# Binder design against a Bacteroidota sorting domain protein

The target is a secretion system C-terminal sorting domain-containing protein from Bacteroidota.

Target sequence: MYYSDDEGTVQSNTCMEIATYPEKFSNAITVEISADADDHCIIVLTNKMGRILRMMGVNVNQGKNQIRVDKVYALEAGIYQLNVKNKNSNILYSSILTKF

Starting binder: DPNAGLTKEELERLERRANEILKEFEKMPVKKLEKAVKEGLPKVKDKNVRTVLAMFMKEFIEALKKGLLDAIYSFPGVSMKDVVEFLEGVLAAN

The two are predicted to dock like this:
Amino acid sequence: MYYSDDEGTVQSNTCMEIATYPEKFSNAITVEISADADDHCIIVLTNKMGRILRMMGVNVNQGKNQIRVDKVYALEAGIYQLNVKNKNSNILYSSILTKF
Amino acid sequence: DPNAGLTKEELERLERRANEILKEFEKMPVKKLEKAVKEGLPKVKDKNVRTVLAMFMKEFIEALKKGLLDAIYSFPGVSMKDVVEFLEGVLAAN
Repeated sequence: MYYSDDEGTVQSNTCMEIATYPEKFSNAITVEISADADDHCIIVLTNKMGRILRMMGVNVNQGKNQIRVDKVYALEAGIYQLNVKNKNSNILYSSILTKF
Repeated sequence: DPNAGLTKEELERLERRANEILKEFEKMPVKKLEKAVKEGLPKVKDKNVRTVLAMFMKEFIEALKKGLLDAIYSFPGVSMKDVVEFLEGVLAAN
């Protein structure tokens, strides 16, 4: 998590604690986000070749948020990467997940 | 179900049309597609969809050019009819 301390120009960066489950998924992945302010992020699921398979925009509320990443049942078995990015394209969270 | 009221055949036709449009987007220069998308985005009724897609325009354009309907279809309450309507509008603006 990070903060801006520039008193001359106020820029706020939301602190987000992020976790995903399950590590081995079949029909959905849950992304939990605990945020200290309202914000936005994007969830991106890619395969090992870097192809984007799911892209979901998130309107994050202060407090706890649960986002269900579904429509993954038909994906081929294998290794996938889930990233959560902020509006500045910084990766806030990255996880390697296995589709079975 | 946002696709309620659509027959299987209607849904398949809409999916086919959406994919046809995405193949046209694959051929477009990124800046031309981005301009067309920016012109079409205010017509999207859902504020959350508009805000997020505007905020993540680069990722959205990349997803569209890779044929990923998920870029808009993943949002709650979005039907395939909504997707096709948006994509048709973007195609017409170019």

All structures and outcomes here come from computation, not from experiment.

1. How does the binder fare with E62F+D70S? It ranks worse than the reference, the best design so far, which here is the starting binder. In the reference, E62 in the third helix rests against target I52, while the loop residue D70 forms a salt bridge with target R54. The pair removes two negative charges, and the variant has no reliable pose to show which change matters.

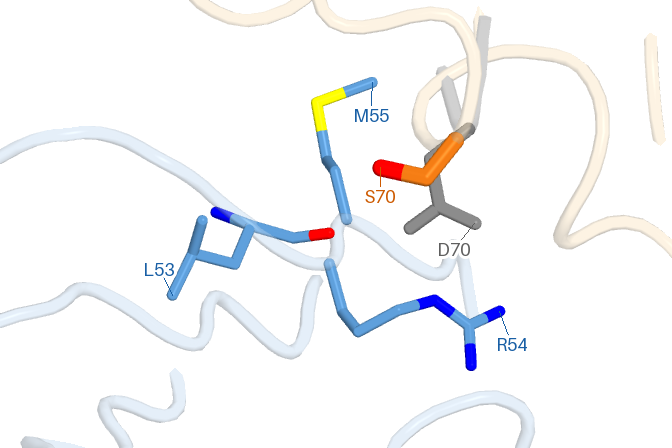
D70S near target L53, R54 and M55, with the variant laid onto the earlier pose, the old side chain gray, the new one orange and target residues blue. Throughout, dashed lines are the polar contacts of just the one model drawn; a bond that most other predictions lack is treated as absent in the text.

2. What happens with D70S alone? This too is inferior by the score, with an uncertain pose. Serine is short and neutral, so it cannot keep the salt bridge to target R54, which plausibly helps position the loop.

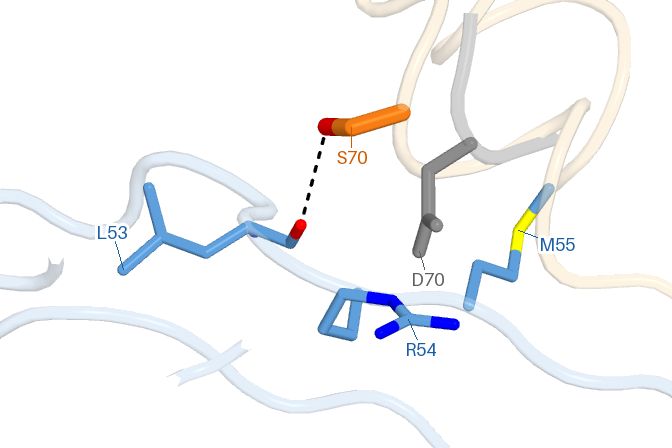
D70S beside target L53, R54 and M55.

3. What comes of V52S+E62W, both in the third helix? The pair ranks worse. Binder V52 lies against target G57, whose lack of a side chain leaves room for a nonpolar neighbor. Serine offers less packing there, while tryptophan brings bulk near target I52. Either could be responsible, and the model cannot place the variant with confidence.

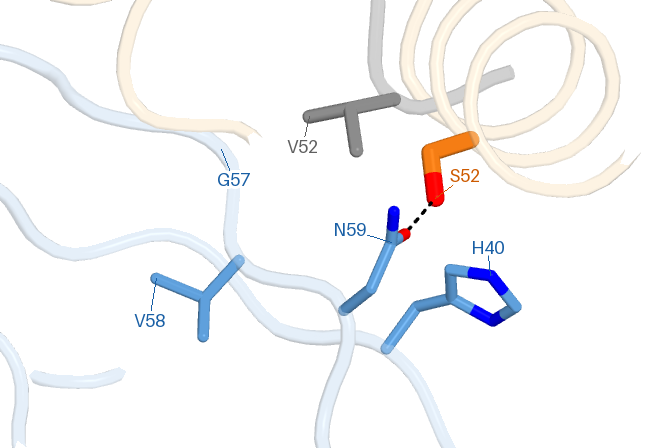
V52S with target H40, G57, V58 and N59.

4. Where does L68M+S74K stand? By the score it is inferior, and its pose is unresolved. In the reference, the binder's loop residue L68 touches target I52 and L53. Binder S74, in a strand, hydrogen bonds to the backbone of target M55 and packs against M56. A long lysine might disturb that close approach, but its effect cannot be separated from the methionine's.

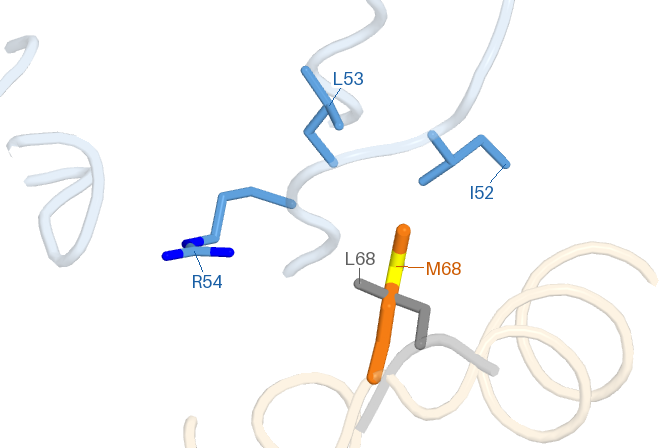
L68M near target I52, L53 and R54.

5. How about L53N+P76V, in the third helix and the strand respectively? Together they rank far better and become the reference. Neither position contacts the target steadily, before or after. Elsewhere, binder L68 trades target I52 and L53 for R51, binder A71 gains target I52, binder S74 gains target R54, and binder M55 loses target K87. Valine favors strands and has the backbone NH that proline lacks, so it may help the strand settle, though neither replacement is tested alone.

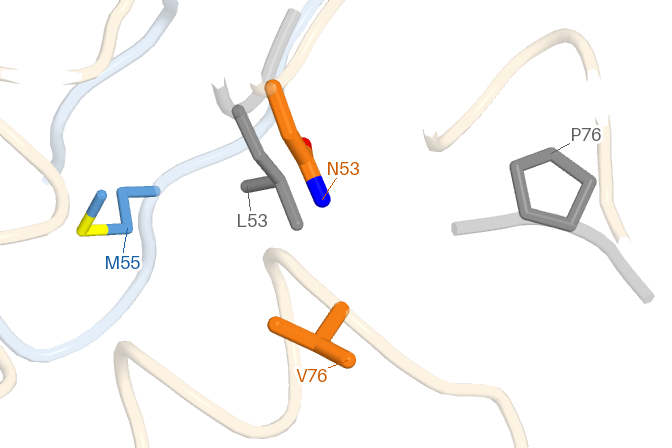
L53N+P76V, with target M55 drawn.

6. What is the effect of M55W in the binder's third helix? The design ranks far worse and has no dependable pose. The reference's methionine leans on target H40. Its slender, flexible chain can presumably adapt to a space that a broad, rigid indole cannot.

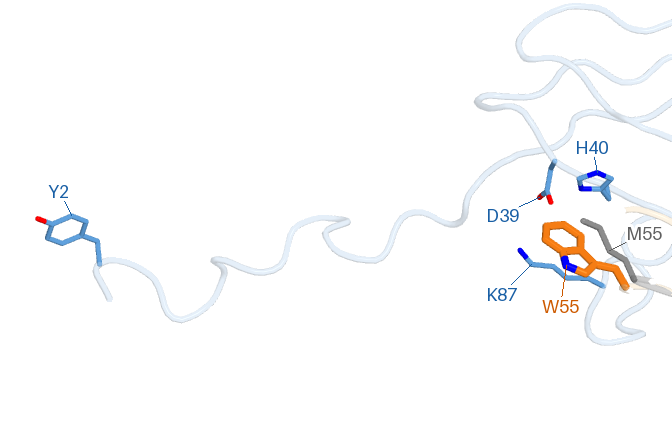
M55W among target Y2, D39, H40 and K87.

7. How does E59Q, a turn further along that helix, compare? It is far inferior by the score. Binder E59 packs against target I42 and hydrogen bonds to target S89. Glutamine keeps the length and can still hydrogen bond, so the missing negative charge is a likely cause, although the pose is too uncertain to confirm this.

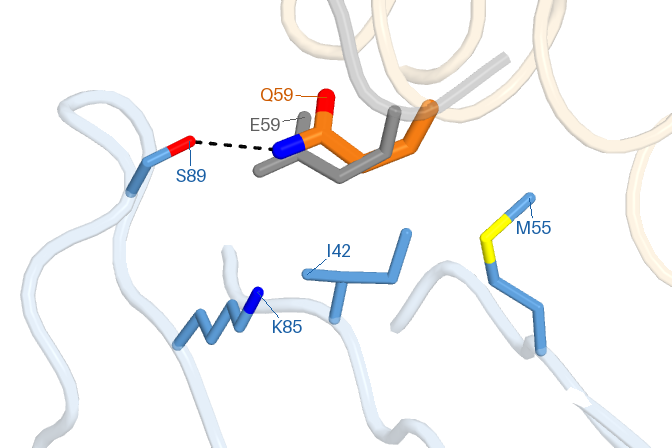
E59Q with target I42, M55, K85 and S89.

8. And E59D at the same position? It ranks worse, though the drop is smaller than with glutamine. Aspartate still touches target I42 and forms a salt bridge with target K85, but the hydrogen bond to target S89 is gone. The two trials suggest that both charge and reach matter here.

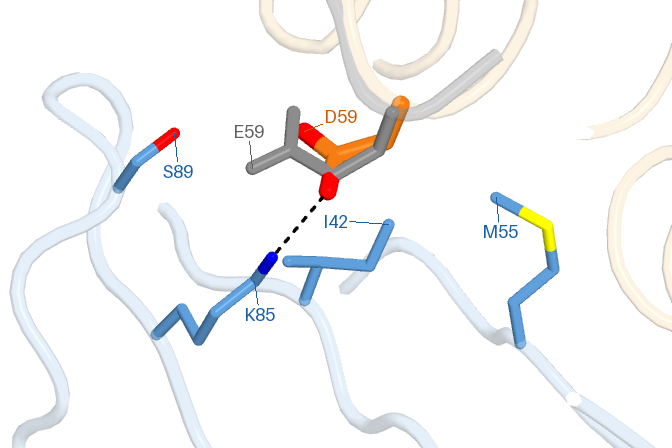
E59D with target I42, M55, K85 and S89.

9. What does D1P do at the binder's N-terminus? This variant is superior by the score and is carried forward as the reference. Neither residue makes steady contact with the target, so the contacts do not explain the gain.

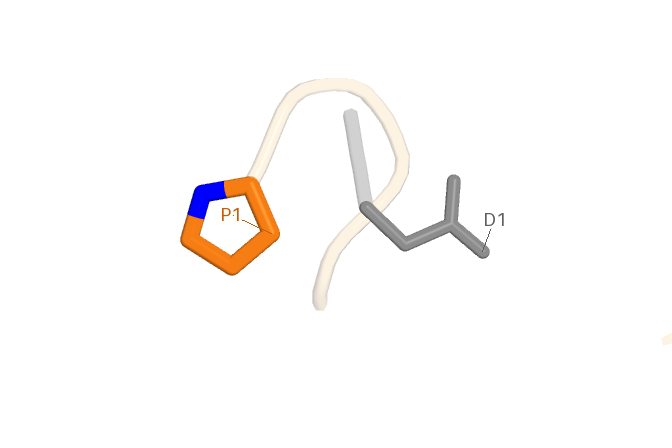
D1P, with no target residue close enough to be drawn.

10. How does the third helix respond to F56L? The design ranks far worse, with no trustworthy pose. In the reference, binder F56 sits among target H40, C41, I42, N86 and K87. Leucine is also hydrophobic, but it is smaller and lacks a flat ring, so it probably fills this patch less well.

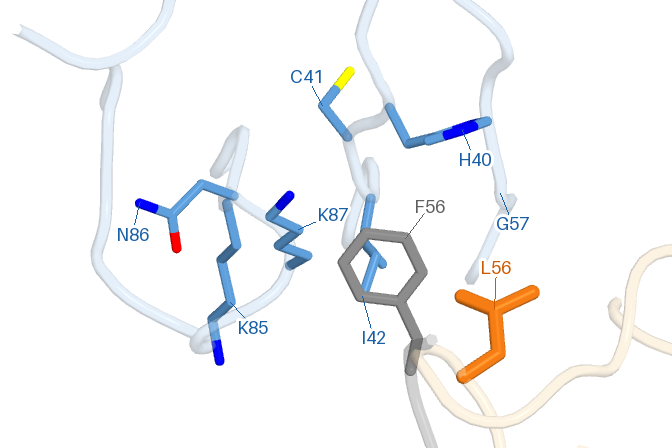
F56L with target H40, C41, I42, N86 and K87.

11. What follows from M55K+F56E? The result is far inferior by the score, and the binder cannot be placed reliably. Two nonpolar side chains that cover target H40 and its surroundings become charged. Burying charges is costly, which may account for the outcome, but each replacement's share is unknown.

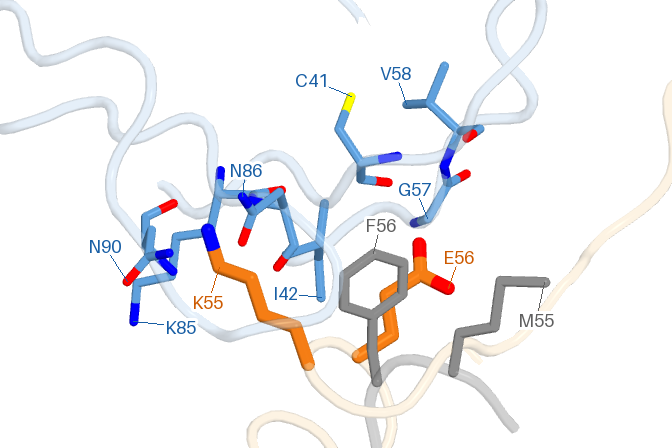
M55K+F56E laid onto the earlier pose, near target C41, I42, K85 and N86.

12. Where does F60I, also in the third helix, rank? It ranks far worse, and its pose is in doubt. Binder F60 only grazes target M55, so direct contact explains little. The ring may support the binder's own fold, or the β-branched isoleucine may sit poorly in the helix.

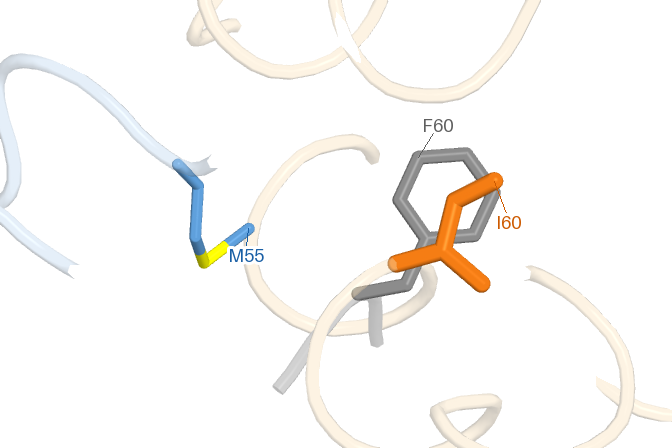
F60I near target M55.

13. What is the outcome of G67Q+S74Y? The pair is far inferior by the score and yields no clear pose. Binder G67, in the loop, has no steady target contact, while binder S74 touches target R54 and hydrogen bonds to the backbone of target M55. Glutamine could restrict the loop and tyrosine could crowd the strand, but this trial cannot tell the two apart.

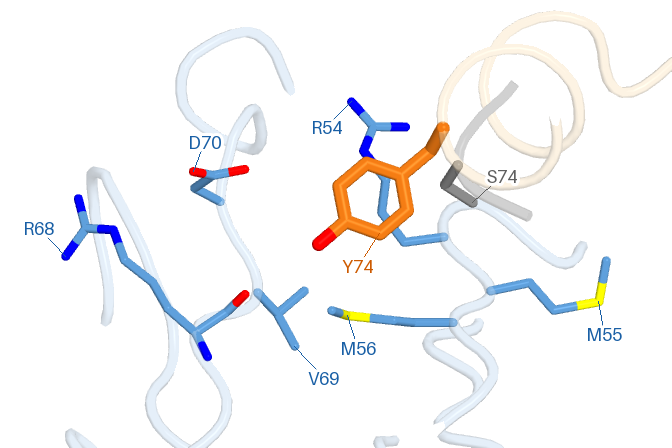
S74Y with target R54, M55, M56 and R68.

14. How does F56T perform? It ranks far worse, again without a settled pose. Threonine is small, polar and β-branched, and seems unlikely to cover the patch around target C41 and I42 as the phenyl ring does.

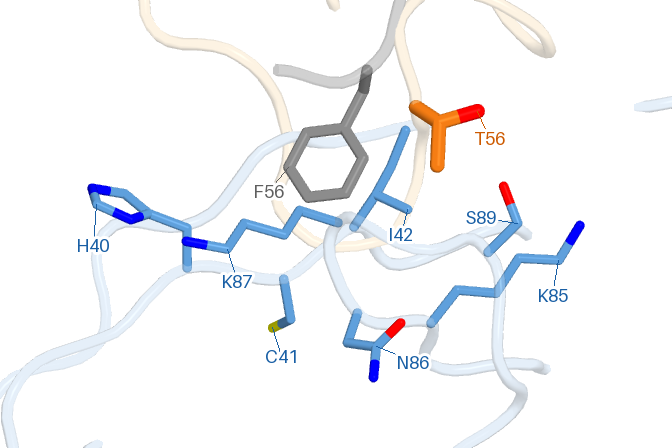
F56T laid onto the earlier pose, with target H40, C41, I42, N86 and K87.

15. What about V52A+F56W? By the score this pair is far inferior, and the pose is unreliable. Alanine offers less packing against target G57, while tryptophan may be too large for the space beside target C41 and I42. Phenylalanine's particular shape may matter at binder position 56, though V52A prevents a clean test.

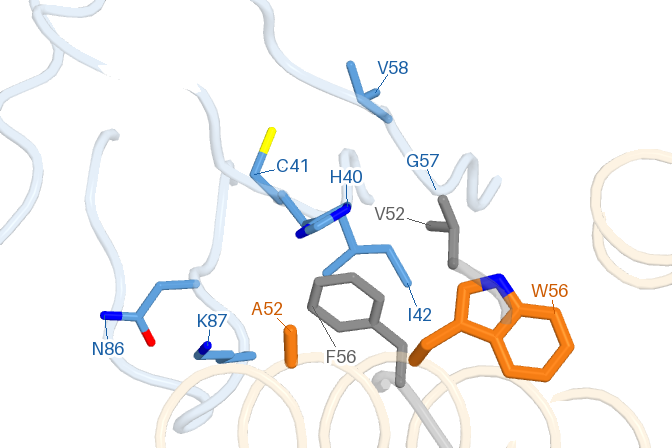
V52A+F56W near target H40, C41, I42 and G57.

16. What does L68E do in the binder's loop? The variant ranks far better and becomes the reference. Where leucine touches target R51, glutamate packs against target I52 and forms a backbone-to-backbone hydrogen bond with it. The pose also shifts: binder N48 gains a hydrogen bond to target H40 and contact with target N59, binder T51 meets target H40, and binder F56 leaves target H40, C41 and I42. The gain probably reflects this new seating. An acid may suit the nearby target arginines, but E68 forms no salt bridge in the model.

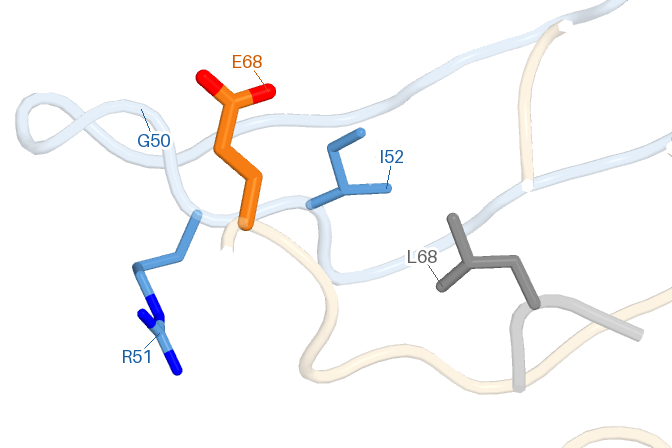
L68E near target G50, R51 and I52, with the old binder laid onto the new pose.

17. How does S74A compare in the binder's strand? It ranks about the same, so the reference keeps serine. Alanine loses the hydrogen bond to target R54, yet retains the backbone bonds to target M55 and G57 and the packing against target M56. The hydroxyl therefore appears dispensable in this pose.

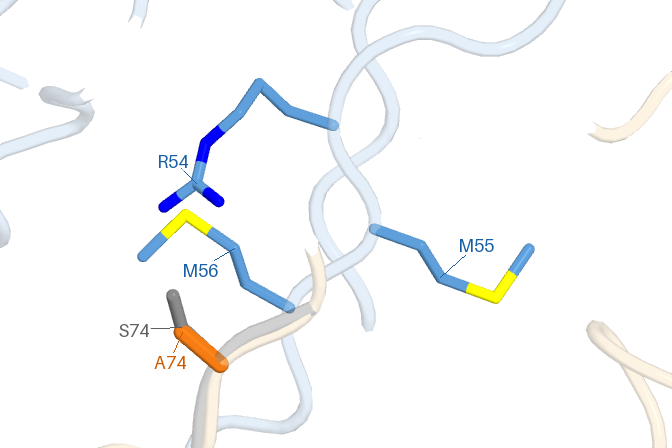
S74A beside target R54, M55 and M56.

The best design overall comes from trial 16 and carries D1P+L53N+L68E+P76V. It ranks far better than the starting binder, and its interface is predicted with confidence.

Final binder: PPNAGLTKEELERLERRANEILKEFEKMPVKKLEKAVKEGLPKVKDKNVRTVNAMFMKEFIEALKKGELDAIYSFVGVSMKDVVEFLEGVLAAN

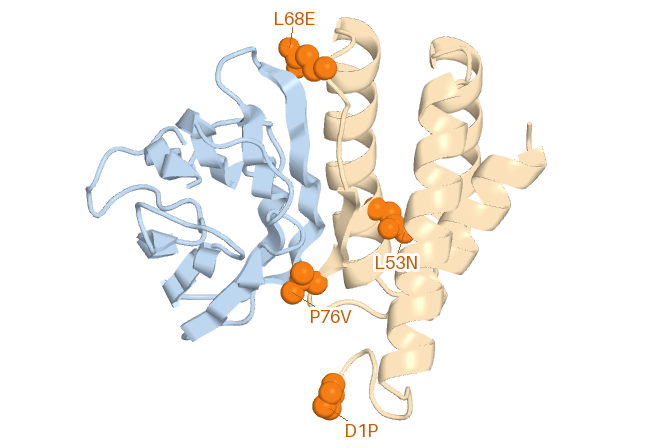
The whole final complex, with the target pale blue, the binder pale orange and the side chains that differ from the start as orange spheres.

What does this target want from a binder? The predictions favor a loop and strand that pair, backbone to backbone, with the target's strand from I52 to N59. Binder E68, D70 and A71 bond to target I52, binder I72 to target L53 and M55, binder S74 to target M55 and G57, and binder V76 to target G57 and N59. Along this stretch, glutamate is favored over leucine at 68. Aspartate is favored over serine at 70, although that comparison rests on the starting pose and its salt bridge. Serine or alanine serves at 74, and valine at 76 supplies a backbone NH while packing against target V58 and I67.

The predictions also favor a helix laid across target H40 and I42. Binder N48 offers a hydrogen bond to H40, with T51 and V52 packing alongside. A flexible methionine at binder position 55 occupies the patch formed by target H40, C41, I42, N86 and K87. Glutamate at binder position 59 has the charge and reach to engage both target K85 and S89. Phenylalanine is preferred at binder positions 56 and 60, though both were tested before the pose shifted, and F56 ends up against target M55.

The changes to avoid, by these predictions, are tryptophan at binder position 55, a neutral or shorter residue at 59, and smaller side chains at 56 or 60. Charges at 55 and 56, large residues at 62 or 74, and smaller ones at 52 are also suspect, but they appear only in pairs of replacements.